Scientist: The target is a thioesterase domain-containing protein from Desulfovibrio: MNDYLTAVMRDTQDVNPVLNHLGIRVEQAENGTARLRLDASEHVAQGAGMTAGGIIATLLDEAMAHAVLSALNGHTRTATIDMHVQYLSGVRPGTVLHAEAQVVKNGSSIAFVRAQATTPQGKVAATATASFFLS

The starting antibody Fv, numbered sequentially along each chain, is: VH: QVQLVQSGAEVAKPGTSVKLSCKASGYTSTNYSVQWVKQRPGQGLEWIGTIDPADGVIGYAQKFQGKATLTADKSSKTVYMHLSSLASEDSAVYYCARLDLLLGVQREYWGQGTSVTVSS VL: DIVMTQSHLSMSTSLGDPVSITCKASQDIGGNVAWYQQKPGQSPRRLIYSASIRAIGVPDRFTGSGAGTDFTFTISSVQAEDLAVYYCQQNFDTEVTFGGGTKLEIK

Colleague: All structures and binding effects here are computed predictions, not experimental measurements.

Scientist: How does heavy-chain (HC) p.Leu103Ile + light-chain (LC) p.Phe92Tyr alter recognition of the target?

Colleague: Predicted recognition improves, making this design the running best. HC Leu103 lies against target Gln102, Arg114, Ala115 and Gln116, whereas isoleucine meets Glu100, Ala101 and Arg114. LC Tyr92 keeps the backbone hydrogen bond to target Lys123, and HC Asp52 gains a salt bridge to target Arg35. Neither mutation can be credited alone.

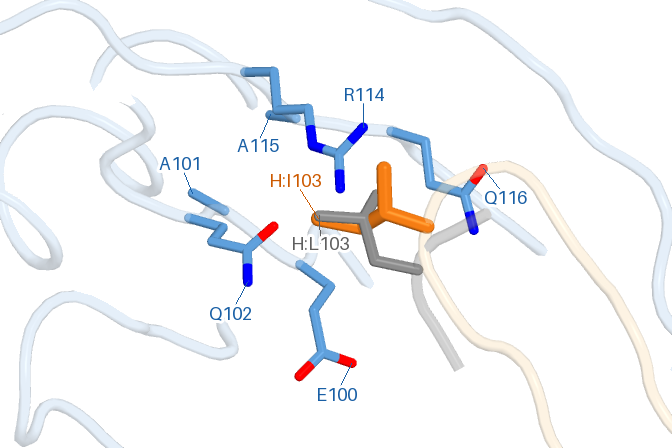
HC p.Leu103Ile, old side chain gray and new orange, with target Glu100, Arg114 and Gln116 in blue. Dashes in these pictures mark polar contacts in a single prediction; only those that persist from model to model count as bonds in the text.

Scientist: Does HC p.Ser33Phe + HC p.Asp55Leu strengthen the binder's hold?

Colleague: No, predicted binding gets much weaker. Phenylalanine touches target His98 and Pro120 but loses serine's hydrogen bond to the Pro120 backbone. Leucine still meets target Arg37, without aspartate's salt bridge to it or hydrogen bond to His98. Losing polar partners may be the cost, though the mutations aren't separated.

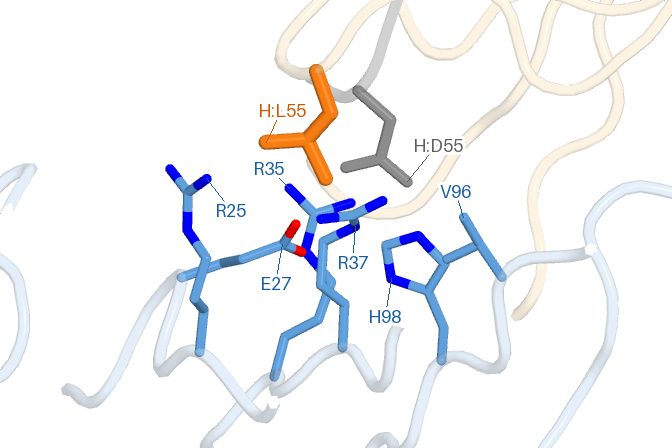
HC p.Asp55Leu near target Glu27, Arg37 and His98.

Scientist: I'm thinking about LC p.Thr94Pro. Worth it?

Colleague: Not for binding; little change is expected, so the running best stands. Proline gives up threonine's hydrogen bond to target Thr95 but preserves the backbone bond to target Gln121, suggesting the hydroxyl is dispensable.

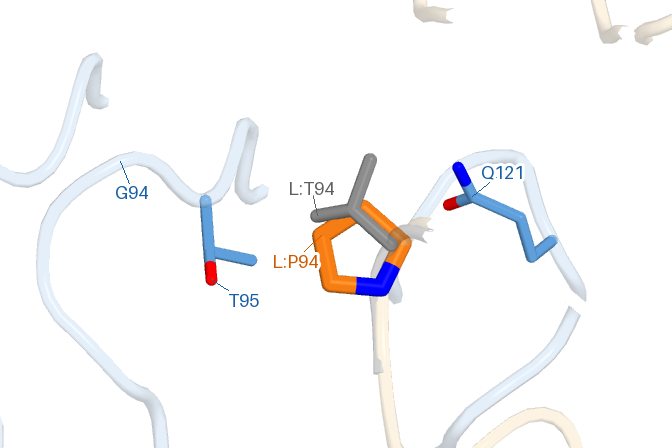
LC p.Thr94Pro beside target Thr95 and Gln121.

Scientist: Tell me plainly whether HC p.Asp55Tyr + LC p.Asp93Ile helps or harms binding.

Colleague: Neither, really, in the prediction, and the pair is dropped. Salt bridges to target Arg37 and Arg92 give way to packing, tyrosine against Arg37 and Val96, isoleucine against Arg92. That packing may offset the lost charge pairs.

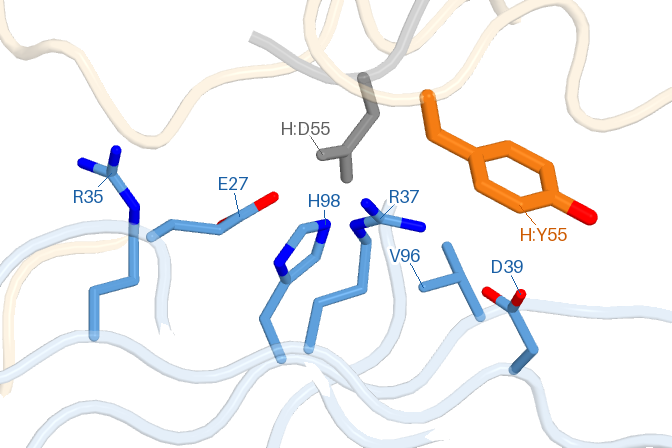
HC p.Asp55Tyr near target Arg37, Val96 and His98.

Scientist: How does HC p.Ile103Phe alter recognition?

Colleague: It is predicted to worsen. Phenylalanine trades isoleucine's contact with target Ala101 for Ala115 and Gln116, and its backbone bonds to Glu100. However, HC Leu102 and HC Gly104 lose their backbone hydrogen bonds to target Gln116, so the larger ring probably displaces the loop.

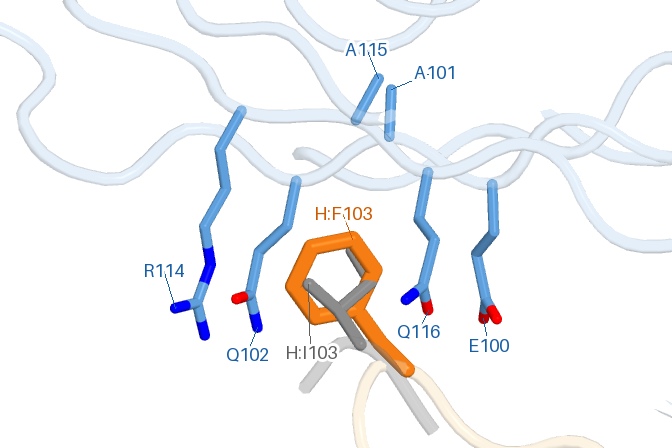
HC p.Ile103Phe with target Glu100, Arg114 and Gln116.

Scientist: Does HC p.Ile103His strengthen the hold?

Colleague: No, computed binding weakens. Histidine makes a backbone hydrogen bond to target Glu100 but lacks isoleucine's packing against Glu100, Ala101 and Arg114. With both rings faring worse, this patch seems to prefer an aliphatic side chain.

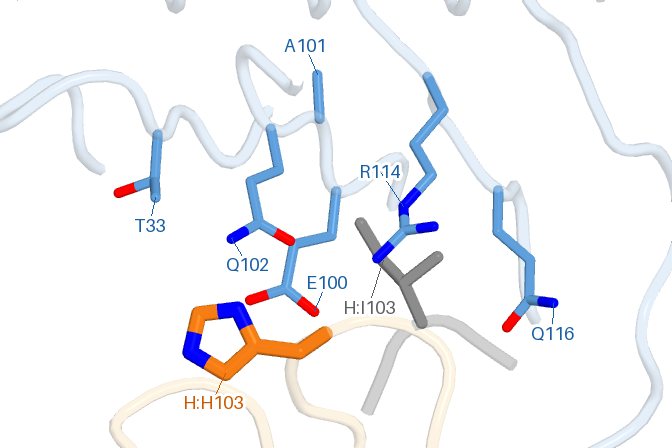
HC p.Ile103His with target Glu100, Ala101 and Arg114.

Scientist: Is LC p.Asp93Glu worth making?

Colleague: Not for binding, which is expected to stay level, so aspartate remains. The longer glutamate only grazes target Arg92 and Gln121, suggesting that aspartate's salt bridge to Arg92 contributes little.

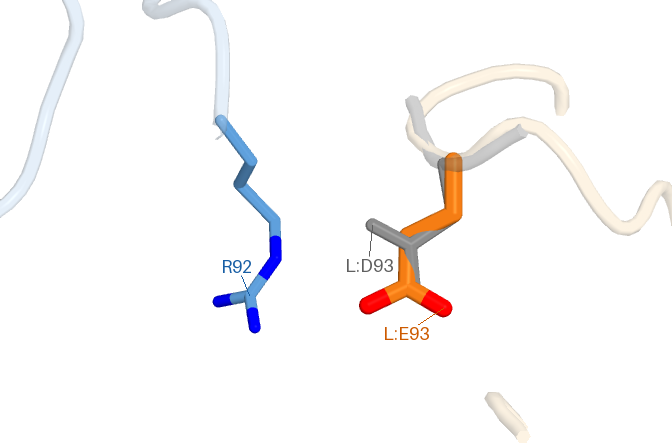
LC p.Asp93Glu beside target Arg92.

Scientist: Plainly, does LC p.Gly30Asp help or harm?

Colleague: It helps predicted binding and joins the running best. Glycine has no stable target contact in this CDR-L1 position. Aspartate rests against target Ser89 and hydrogen-bonds to it and to the Gly90 backbone, plausibly anchoring the binder to that loop.

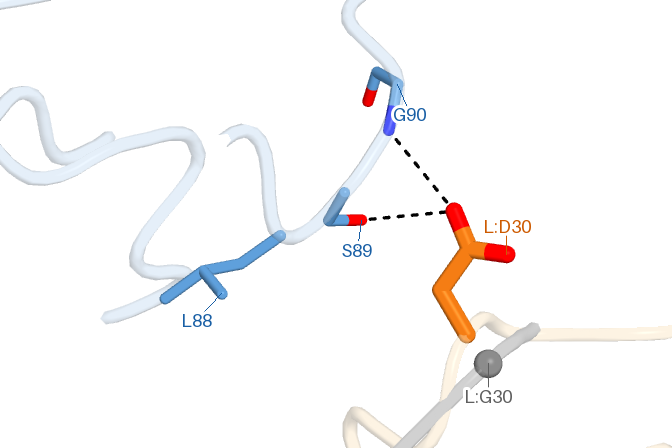
LC p.Gly30Asp with target Leu88, Ser89 and Gly90.

Scientist: What does LC p.Val96Ala do to recognition?

Colleague: Modelled recognition worsens. This CDR-L3 valine sits against target Gln121, while alanine makes no lasting contact, presumably because it is too short.

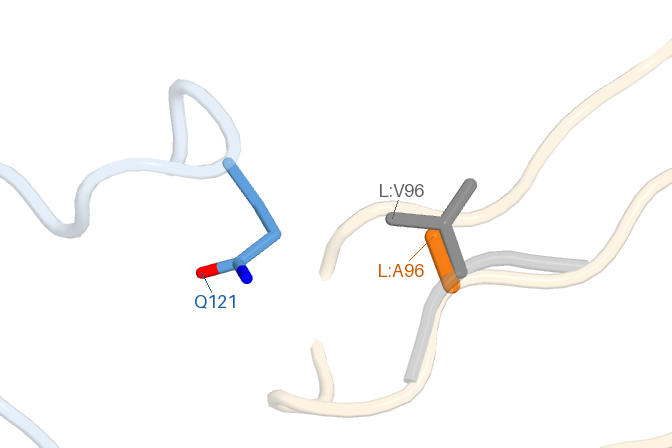
LC p.Val96Ala beside target Gln121.

Scientist: Does HC p.Ile58Phe tighten the binder's grip?

Colleague: Yes, predicted binding strengthens, and this design becomes the running best. Isoleucine touches target Pro120, yet phenylalanine has no persistent target contact. Instead, HC Thr50 now meets target Pro120 and HC Asp55 meets target Glu27. The ring may reshape CDR-H2, but its own contacts don't explain the gain.

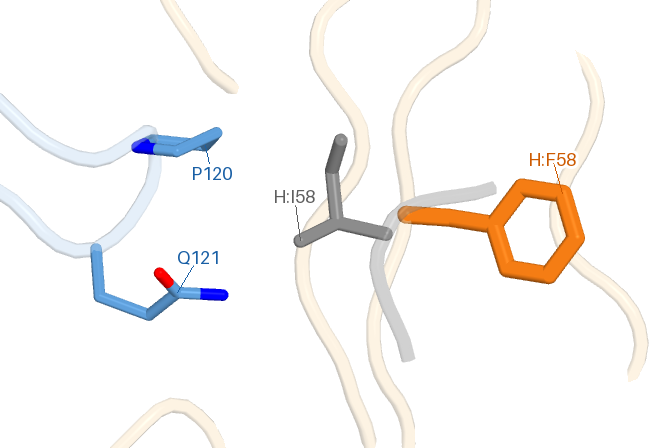
HC p.Ile58Phe with target Pro120 and Gln121.

Scientist: What about LC p.Asp93Pro? Worth it?

Colleague: Probably not; binding is predicted to fall sharply. The salt bridge to target Arg92 goes, and HC Ser33 and HC Thr50 lose their packing against target Pro120, although LC Asp30 gains a bridge to target Lys123. Since the glutamate and isoleucine designs tolerate losing the Arg92 bridge, proline's backbone constraint is the likelier cause.

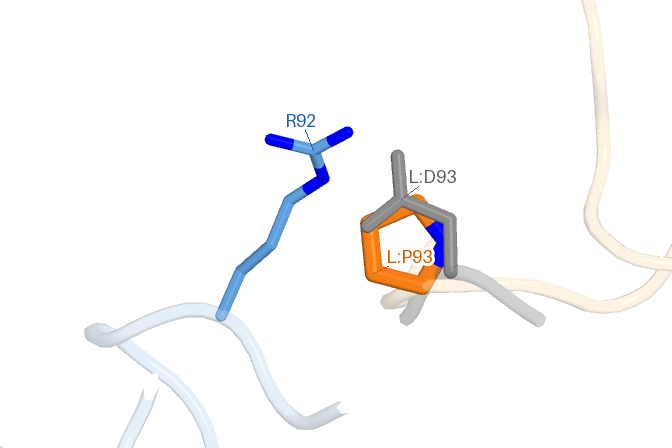
LC p.Asp93Pro beside target Arg92.

Scientist: Tell me whether HC p.Thr30Arg helps or harms.

Colleague: Neither, by prediction, so it isn't kept. Threonine only brushes target Gln28 and Arg35. Arginine lies against target Gln28, hydrogen-bonds to Thr33 and forms a salt bridge with Glu100. The cost of ordering and desolvating it may cancel those gains.

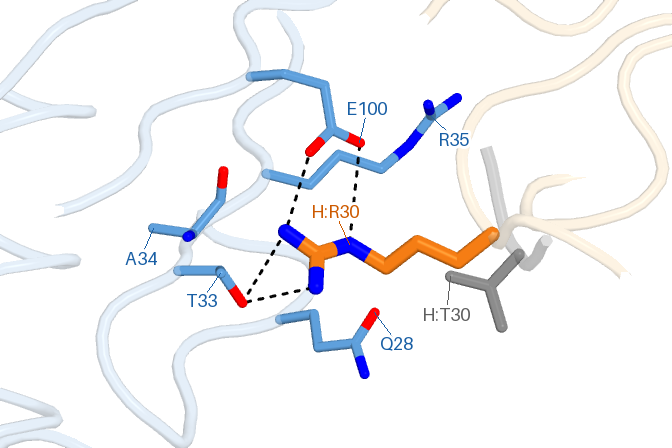
HC p.Thr30Arg with target Gln28, Thr33 and Glu100.

Scientist: How does HC p.Ala54Leu affect recognition?

Colleague: Predicted recognition is essentially unchanged, and alanine stays. Leucine settles against target Arg35, which alanine scarcely reaches, but extra nonpolar contact there apparently adds little.

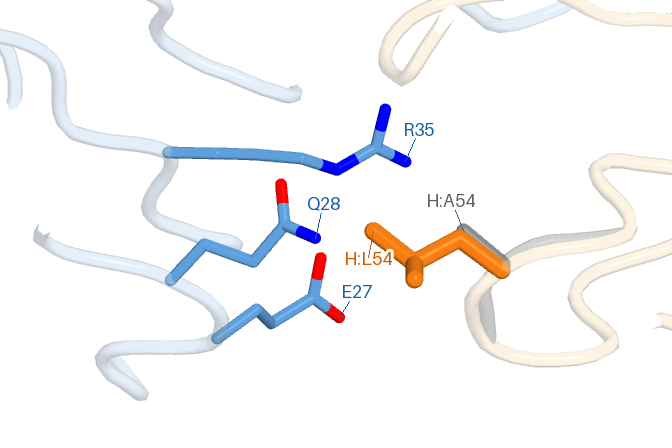
HC p.Ala54Leu near target Glu27, Gln28 and Arg35.

Scientist: Does LC p.Asp30Asn strengthen the hold?

Colleague: No, modelled binding gets far weaker. Aspartate's contacts with target Ser89 and Gly90 give way to a hydrogen bond to the Leu88 backbone. HC Gly104 and LC Asn91 also lose bonds to target Gln116 and Gly122, respectively. The side chains are similar in size, so the carboxylate's charge or hydrogen-bond accepting ability probably matters.

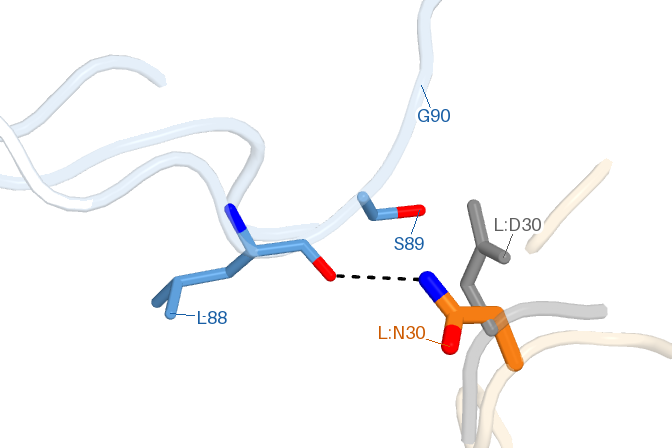
LC p.Asp30Asn with target Leu88, Ser89 and Gly90.

Scientist: Would LC p.Asn91Asp be worthwhile?

Colleague: Probably not; a large drop in binding is predicted. Asparagine nestles against target Gln121 and hydrogen-bonds to the Gln121 and Gly122 backbone. The aspartate design can't be placed reliably, so its contacts are unknown. Losing the amide's hydrogen-bond donor is one possible reason.

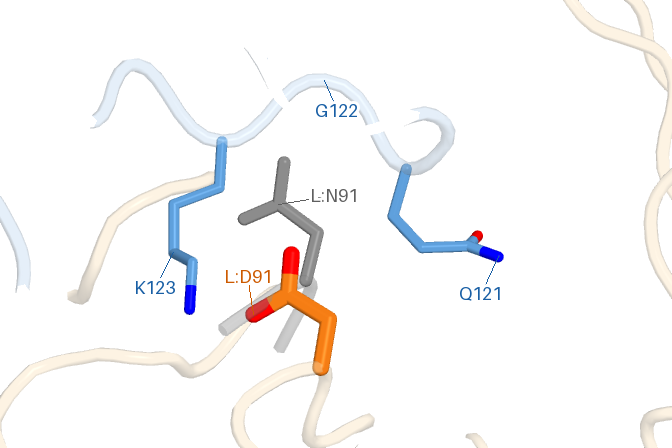
LC p.Asn91Asp with target Gln121, Gly122 and Lys123.

Scientist: In plain terms, does HC p.Gly104Val help or harm?

Colleague: It harms predicted binding. Glycine's backbone hydrogen bond to target Gln116 disappears, and valine only skims Arg114 and Gln116. A branched side chain may not suit the CDR-H3 shape that bond requires.

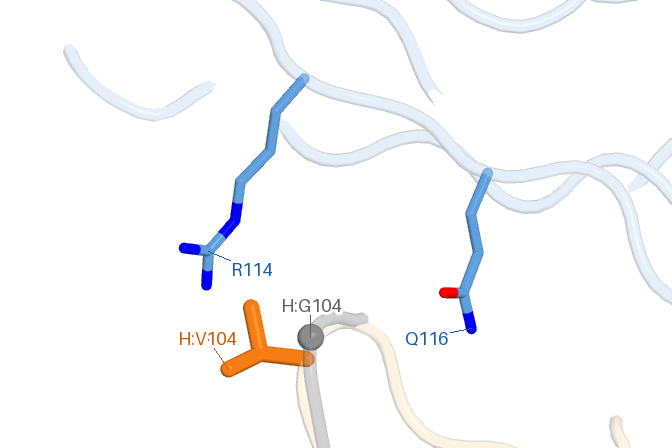
HC p.Gly104Val near target Arg114 and Gln116.

Scientist: Which design comes out best overall?

Colleague: The one carrying HC p.Ile58Phe + HC p.Leu103Ile + LC p.Gly30Asp + LC p.Phe92Tyr. It is predicted to bind far better than the start, with a confidently modelled interface. Its sequence is: VH: QVQLVQSGAEVAKPGTSVKLSCKASGYTSTNYSVQWVKQRPGQGLEWIGTIDPADGVFGYAQKFQGKATLTADKSSKTVYMHLSSLASEDSAVYYCARLDLLIGVQREYWGQGTSVTVSS VL: DIVMTQSHLSMSTSLGDPVSITCKASQDIDGNVAWYQQKPGQSPRRLIYSASIRAIGVPDRFTGSGAGTDFTFTISSVQAEDLAVYYCQQNYDTEVTFGGGTKLEIK

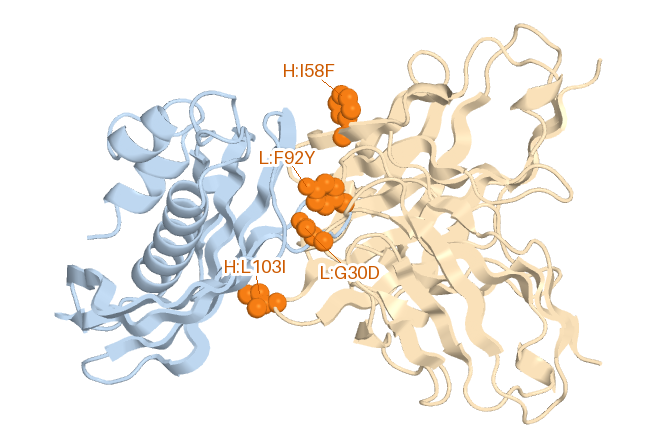
The final complex, with the target pale blue, the binder pale orange and side chains that differ from the start as orange spheres.

Scientist: So what does this target want from a binder?

Colleague: The predictions favor hydrogen bonds and close packing along the target loop from Pro120 to Lys123. That means an amide at LC Asn91 and enough nonpolar bulk at LC Val96, supported by HC Ser33, HC Gln106 and the CDR-L3 backbone. At target Ser89 and Gly90, they favor the carboxylate of LC Asp30.

On the target's strands, they favor aliphatic HC Ile103 against Glu100, Ala101 and Arg114, with HC Gly104 letting the backbone reach target Gln116. HC Asp52 and HC Asp55 pair with target Arg35 and Arg37, though those bridges may be replaceable, and aromatic HC Phe58 seems to help indirectly.

They argue against rings at HC 103, valine at HC 104, asparagine at LC 30, aspartate at LC 91, proline at LC 93, alanine at LC 96, and HC Phe33 combined with HC Leu55. Extra contacts from HC 30 or HC 54 bring no expected gain.